# Substitutions in a minibinder against the toxin CcdB

The starting design is a 65-residue, three-helix minibinder set against the toxin CcdB from Sulfitobacter. All structures here are computed, and every verdict on binding comes from a prediction about the interface, with nothing measured.

Target sequence: MSRFHVYQGRQGAGLFLDVQSDYLESYSTRMVVPLVSEHEFPRPASQLNPVIELRGQRYVALTHFMAAVPLASLGAAVGDLTNQSDEFTRALDLLFQGY

Starting binder sequence: SEKEEFERLYLQIIANDEAELAKATDPEMKRLLQRTIAAAHRQLAKMMKGDDFTVDIRVLKAILN

The predicted pose of the binder on its target:
């Protein structure tokens, strides 16, 4: 598991962005943010809910639904969004600092 | 109502994070979980008060999977 990589949830549970520091990599859970299609969340808050593209599809990161999930619930890596890390860290800062 | 179901599911997500906090032994993991839980409570309160309450609850169910 690597930070800012996207994983398919098992049993068709959707897409999850890993936001956990790689220095915390030995734990049995990962802190993840769900990614939903742009059509499923049409009014993203611009800083809190970054819009990303993965394999030609647009998704919204629901930063405010971040949760710890077991590693066993995550399946194949399907994307690497490390080049957009600044957008995600700004969203996390907003979530935790409360602007 | 859908708003009531959202509240129930989101509270379940918070409870799962609290269970992970109780098991956590690494101080940095504890601090991360504490911050996440506090932020989740603030966001839940905002969403329950807002006029813009539109969420597909299947997202919340997927997190609980």
């Amino acid at each position: 598991m690597s930070r800012f990589h996207v994983y398919q949830g098992r049993q068709g549970a959707g897409l999850f962005l890993d936001v956990q520091s790689d220095y915390l990599e030995s734990y049995s859970t990962r802190m993840v943010v769900p990614l939903v299609s742009e059509h499923e969340f049409p009014r993203p808050a611009s800083q809190l809910n970054p819009v990303i593209e993965l394999r030609g599809q647009r998704y919204v990161a629901l930063t405010h639904f971040m949760a710890a999930v077991p590693l066993a619930s995550l399946g194949a890596a399907v994307g690497d969004l490390t080049n957009q890390s600044d957008e995600f860290t700004r969203a996390l800062d907003l979530l935790f600092q409360g602007y | 109502s859908e708003k009531e179901e959202f509240e129930r599911l989101y509270l379940q997500i918070i409870a799962n994070d609290e269970a992970e906090l109780a098991k956590a032994t690494d101080p940095e993991m504890k601090r991360l979980l504490q911050r996440t839980i506090a932020a989740a409570h603030r966001q839940l309160a905002k969403m329950m008060k807002g006029d813009d309450f539109t969420v597909d609850i299947r997202v919340l169910k997927a997190i609980l999977n």

The binder's first helix rests Phe6 and Tyr10 on target Phe65. Its second helix runs across target Leu24, Met31, Leu95 and Phe96, while its third covers target Pro34, Leu62 and Phe65. Each candidate makes substitutions in the incumbent, the best binder so far.

1. What happens when Arg35 changes to Tyr and Asn65 to Arg? The calculation strongly disfavors the pair. In the incumbent, Arg35 in helix 2 lies against target Phe96, and the terminal Asn65 grazes target Ser73. The candidate cannot be placed reliably, so its contacts are unknown and neither substitution can be singled out.

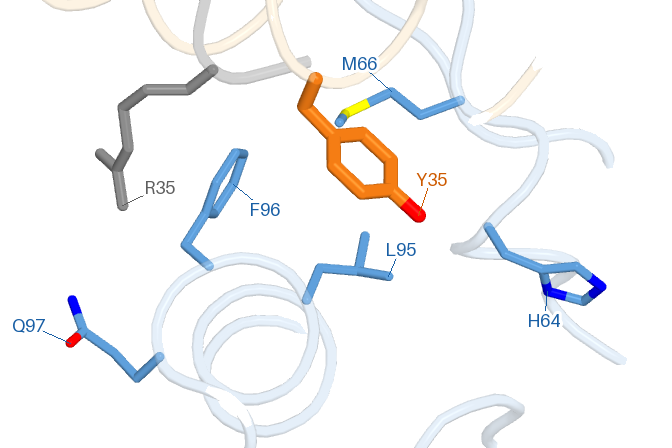
Arg35 to Tyr is shown near target Leu95, Phe96 and Gln97, with the old side chain gray, the new one orange and target residues blue. Here and below, any dashes link polar atoms that lie close in one sampled model; the text goes by what most predictions agree on, which may be fewer bonds.

2. How does Phe6 to Met fare? It is expected to enhance affinity greatly, and this candidate becomes the incumbent. Phe6 in helix 1 touches target Phe65, whereas Met6 has no lasting target contact. Elsewhere, binder Met29 gains target Gln20 and Met31, and binder Leu32 gains Phe96, while hydrogen bonds to target His64 and Tyr27 disappear. The benefit seems indirect: a flexible side chain in place of a rigid ring may let helix 2 settle better.

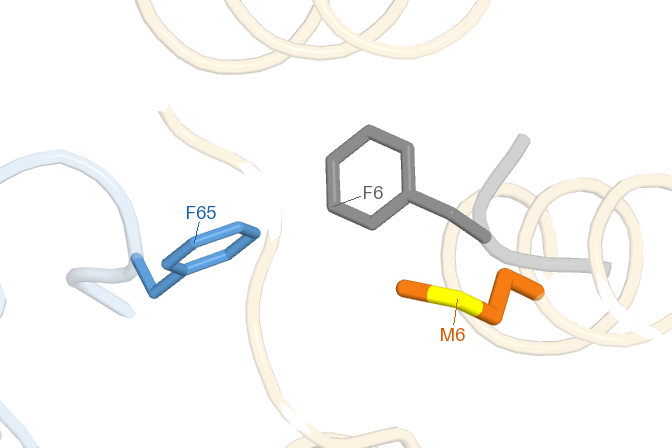
Phe6 to Met is shown beside target Phe65.

3. What follows from Val55 to Leu with Arg58 to Lys? The pair is predicted to be advantageous, and both join Met6 in the incumbent. In helix 3, Val55 touches target Phe65, while the longer Leu55 reaches target Glu40 and Phe41. Lys58 forms a salt bridge with Glu40, which Arg58 only brushes. Either the packing or the charge pairing could account for the gain.

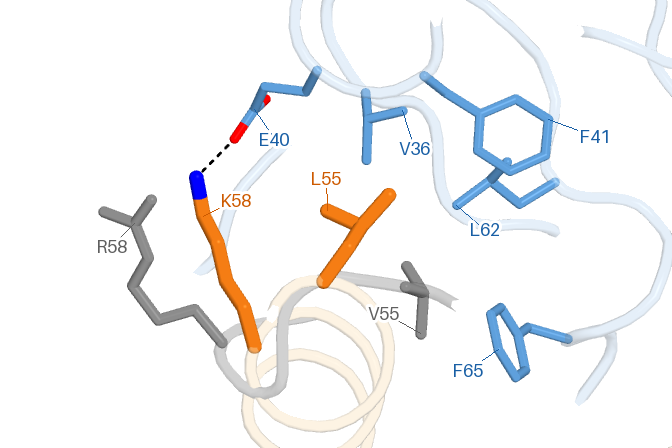
Val55 to Leu and Arg58 to Lys are shown with target Glu40, Phe41 and Phe65.

4. What do Asp26 to Phe and Lys46 to Ile do? They are predicted to be very damaging. Asp26, in a binder loop, hardly meets target Leu24, but Lys46 in helix 2 lies along target Tyr99 and hydrogen-bonds to its backbone. Neither replacement holds a contact, the binder shifts, and its Met29 and Leu33 leave target Met31. Losing the lysine's hydrogen bond is a plausible cause, though the pair cannot establish it.

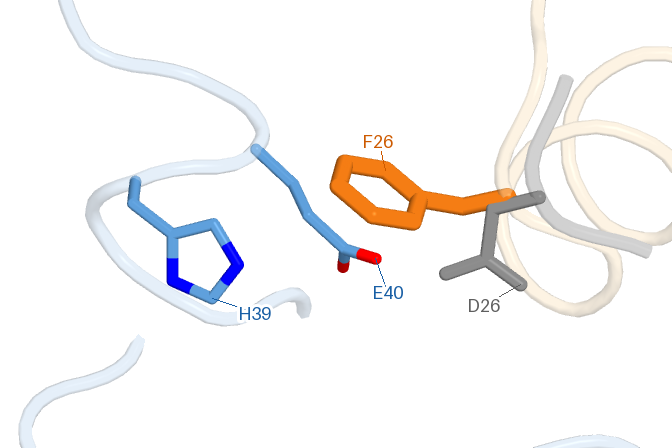
Asp26 to Phe is shown with target His39 and Glu40, the old binder overlaid on the new pose.

5. How does the model judge Asp17 to Tyr with Ala62 to Tyr? It finds this candidate far less likely to bind. Position 17 in helix 1 trades a hydrogen bond to the backbone of target Ala68 for bonds to Met66 and Ala67, with added packing. Tyr62 in helix 3 engages target Ala13, Gly14 and Phe16, a patch alanine scarcely reaches. Yet binder Met29 and Leu33 lose target Met31, suggesting that the added bulk makes local contacts at the expense of helix 2.

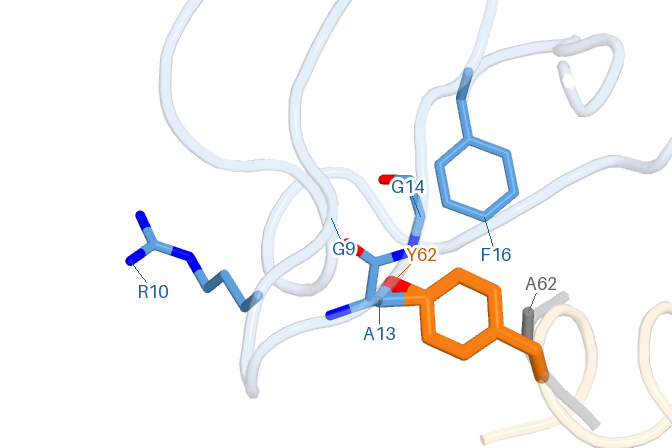
Ala62 to Tyr is shown near target Ala13, Gly14 and Phe16.

6. Does Ile13 to Lys make a difference? It is predicted to be tolerated, without displacing the incumbent. Ile13 in helix 1 skims target Ala67, while Lys13 rests on it and hydrogen-bonds to the backbone of target Met66. Binder Gln43 meanwhile loses its bond to target Tyr99, so gains and losses may cancel.

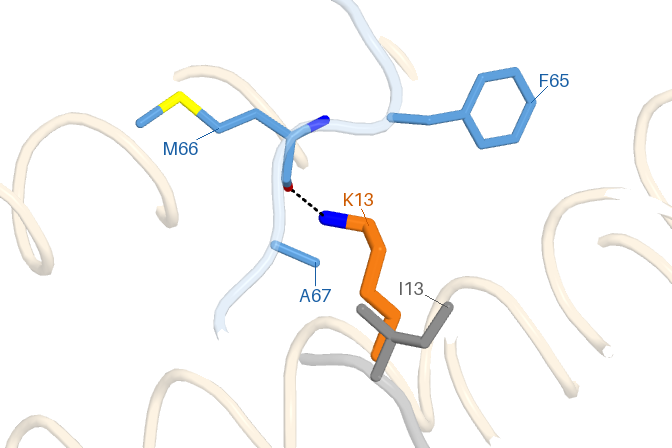
Ile13 to Lys is shown with target Phe65, Met66 and Ala67.

7. What about Gln43 to Met with Asp51 to Ser? Expected affinity is about the same, and the incumbent stays. Met43 in helix 2 keeps glutamine's contact with target His64 and replaces its hydrogen bond to target Tyr99 with packing, apparently an even trade. Binder loop position 51 has no stable target contact with either side chain.

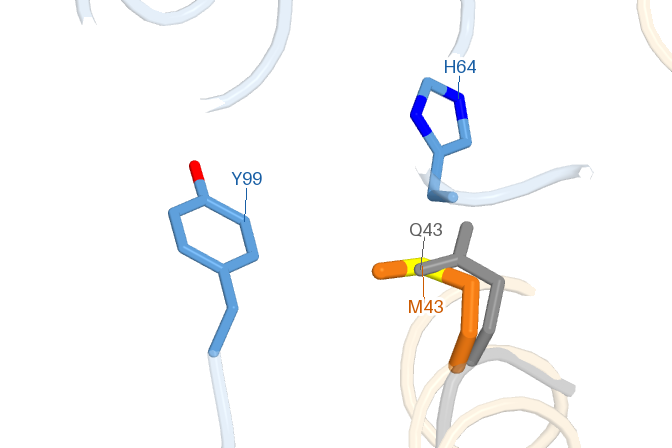
Gln43 to Met is shown with target His64 and Tyr99.

8. Where do Tyr10 to Ile and Arg35 to Val lead? The candidate is heavily disfavored by the calculation and has no dependable pose. In the incumbent, Tyr10 lies on target Phe65 and hydrogen-bonds to the backbone of His64, while Arg35 covers target Phe96. The shorter, branched replacements probably lack that reach and suit helices less well, but their effects cannot be separated.

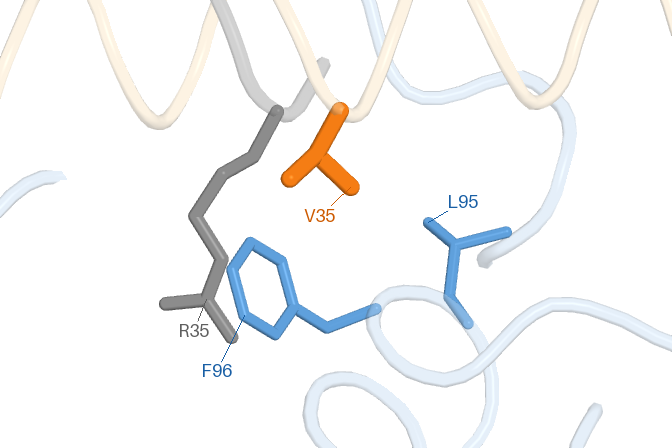
Arg35 to Val is shown beside target Leu95 and Phe96.

9. What is the effect of Ala45 to Asp with Leu55 to Val? Together they are expected to reduce affinity sharply. Position 45 in helix 2 holds no target contact before or after. Val55 keeps target Phe41 but exchanges Glu40 for Phe65, and helix 2 gains contacts at target Tyr27 while losing some at Gln20, Met31 and Phe96. This fits a preference for leucine at 55, although the new charge at 45 may also matter.

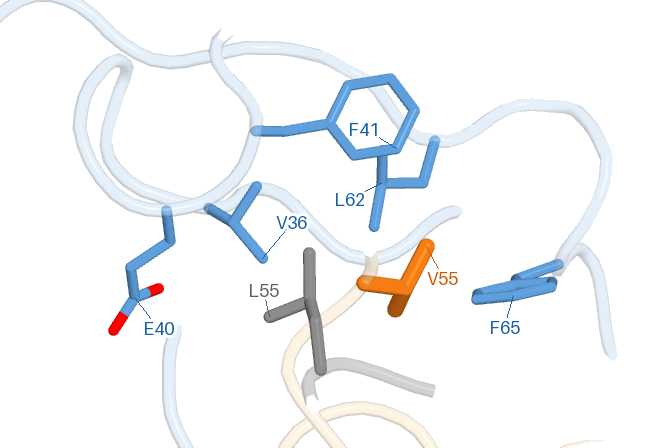
Leu55 to Val is shown with target Glu40, Phe41 and Phe65.

10. How does Asp56 to Pro compare with the incumbent? The calculation has no real preference, so the substitution is not kept. Both side chains touch target Phe65, which suggests that this contact needs no charge. Proline often disrupts helices, but its place early in helix 3 may limit the cost.

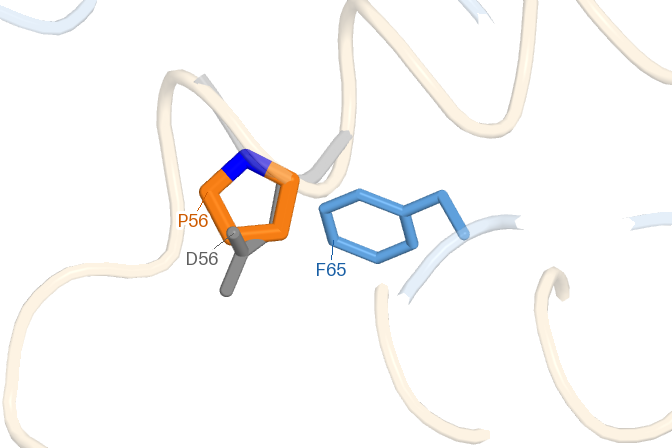
Asp56 to Pro is shown beside target Phe65.

11. What comes of Leu32 to Lys with Thr36 to Ser? Binding becomes much less likely, by the model, and no trustworthy pose emerges. In the incumbent, both helix 2 residues press on target Met31, with Leu32 also meeting target Phe96 and Thr36 meeting target Met66. Adding a charge and removing a methyl group probably spoil the fit to this nonpolar patch, in unknown shares.

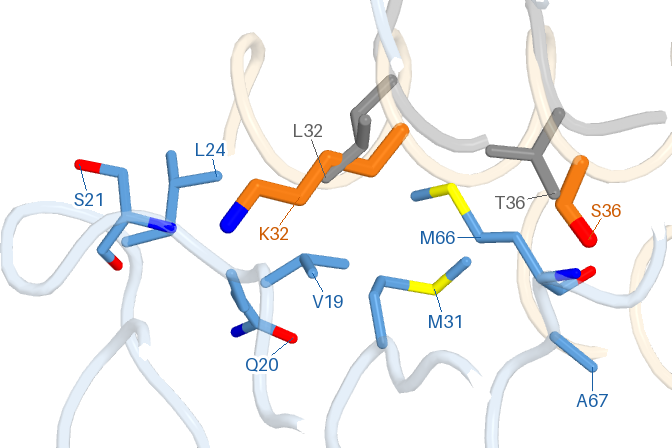
Leu32 to Lys and Thr36 to Ser are shown near target Leu24, Met31 and Met66, the candidate overlaid on the incumbent's pose.

12. How is Ile63 to Thr received? This single substitution is predicted to be severely damaging. Ile63 in helix 3 sits against target Pro34, whereas the threonine candidate cannot be positioned with confidence. A smaller, more polar side chain is probably a poor partner for proline's nonpolar ring.

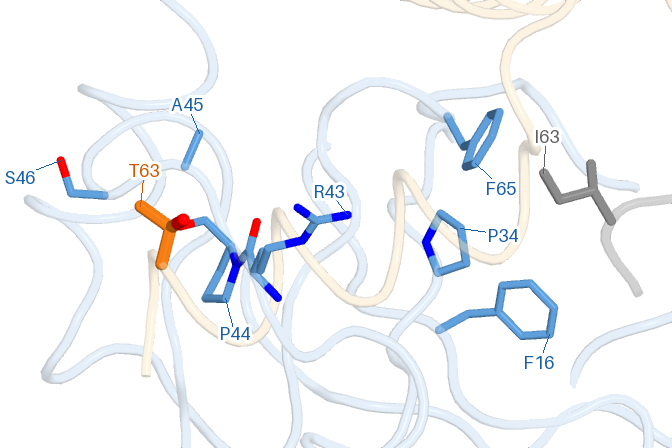
Ile63 to Thr is shown near target Phe16, Pro34 and Phe65, the candidate overlaid on the incumbent's pose.

13. What does Gln43 to Asn change? Predicted affinity hardly moves, leaving the incumbent in place. The shorter amide still touches target His64 and hydrogen-bonds to its backbone instead of to target Tyr99. One polar contact appears to stand in for the other.

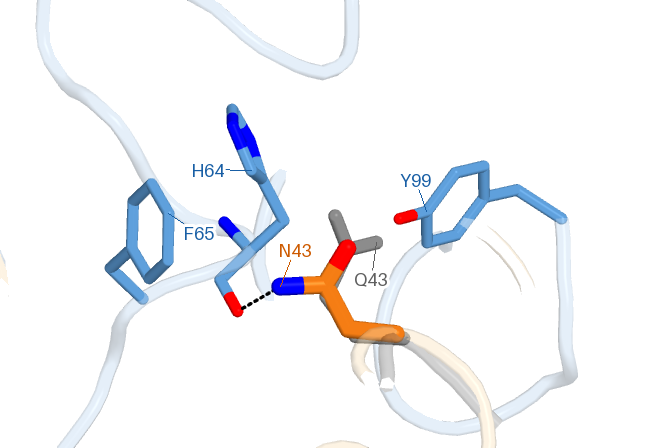
Gln43 to Asn is shown with target His64, Phe65 and Tyr99.

14. And Gln43 to His? It is neither favored nor disfavored by the calculation, so glutamine remains. His43 bonds to the backbone of target His64 and lies against His64 and Phe65, without glutamine's bond to Tyr99. Every side chain tried here keeps contact with His64, which may explain the tolerance.

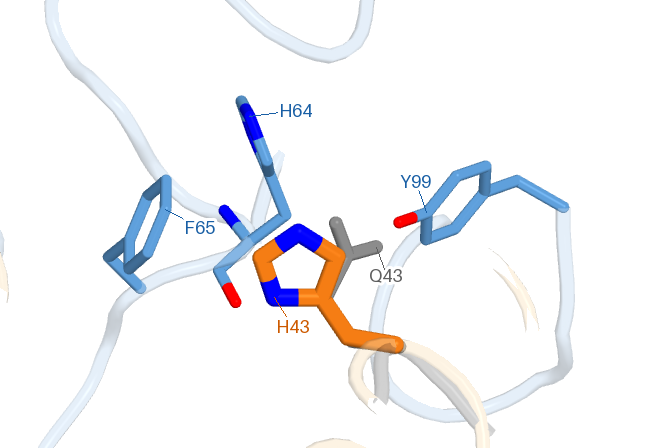
Gln43 to His is shown with target His64, Phe65 and Tyr99.

15. What if Ala45 to Pro accompanies Asp56 to Pro? The pair is predicted to be tolerated, with no gain to carry forward. Pro56 keeps the contact with target Phe65, and Pro45, like alanine, has no steady partner on the target. Proline within helix 2 would ordinarily be costly, and the contacts do not explain its acceptance.

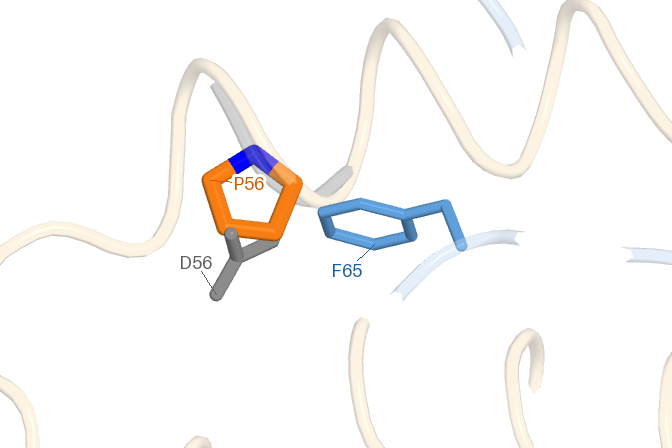
Asp56 to Pro is shown with target Phe65.

16. How does Lys58 to Met turn out? It is expected to reduce affinity greatly, and the model finds no reliable placement. Methionine has a similar length but no charge, so it cannot keep lysine's salt bridge to target Glu40. Since arginine here also allows a defined pose, positive charge seems to be what matters.

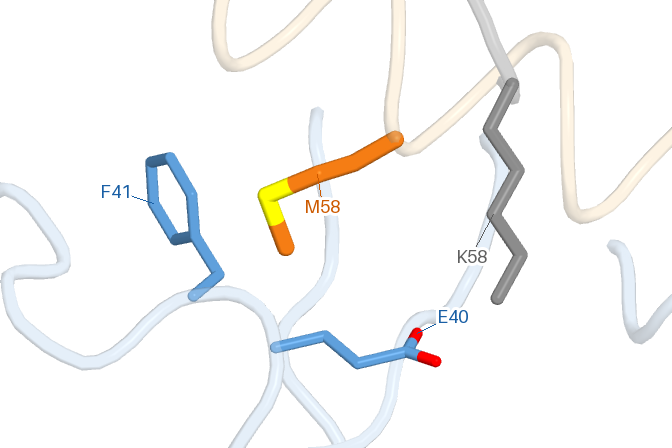
Lys58 to Met is shown beside target Glu40 and Phe41.

The best design overall is candidate 3, which carries Phe6 to Met, Val55 to Leu and Arg58 to Lys. The calculation strongly favors it over the start, and its interface is predicted with confidence.

Final binder sequence: SEKEEMERLYLQIIANDEAELAKATDPEMKRLLQRTIAAAHRQLAKMMKGDDFTLDIKVLKAILN

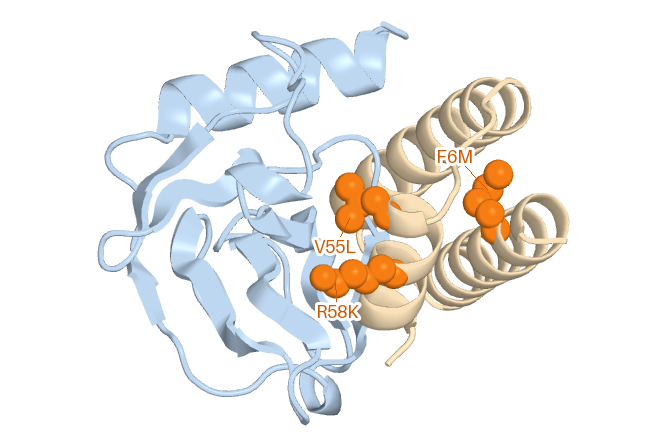
The whole final complex is shown with the target pale blue, the binder pale orange and the side chains that differ from the start as orange spheres.

Against CcdB, the predictions favor a binder that covers two largely nonpolar patches. On helix 2, Met29, Leu32, Leu33 and Thr36 gather around target Met31, with the long Arg35 on target Phe96. On helix 3, hydrophobic Val59, Leu60 and Ile63 cover the patch formed by target Pro34 and Phe65, and Leu55 reaches target Phe41. Around these, the favored design pairs Lys58 with target Glu40 and hydrogen-bonds to the target backbone through Tyr10, Asp17, Arg42 and Lys46.

Single substitutions give the clearest predicted preferences: methionine over phenylalanine at binder position 6, a positive charge at 58, and nonpolar isoleucine over threonine at 63. Positions 13, 43 and 56 accept the alternatives tried. Paired substitutions argue, less specifically, against making the face that meets target Met31 more polar, shortening the binder's long side chains at 10, 35 and 46, and adding bulky rings at 17 and 62.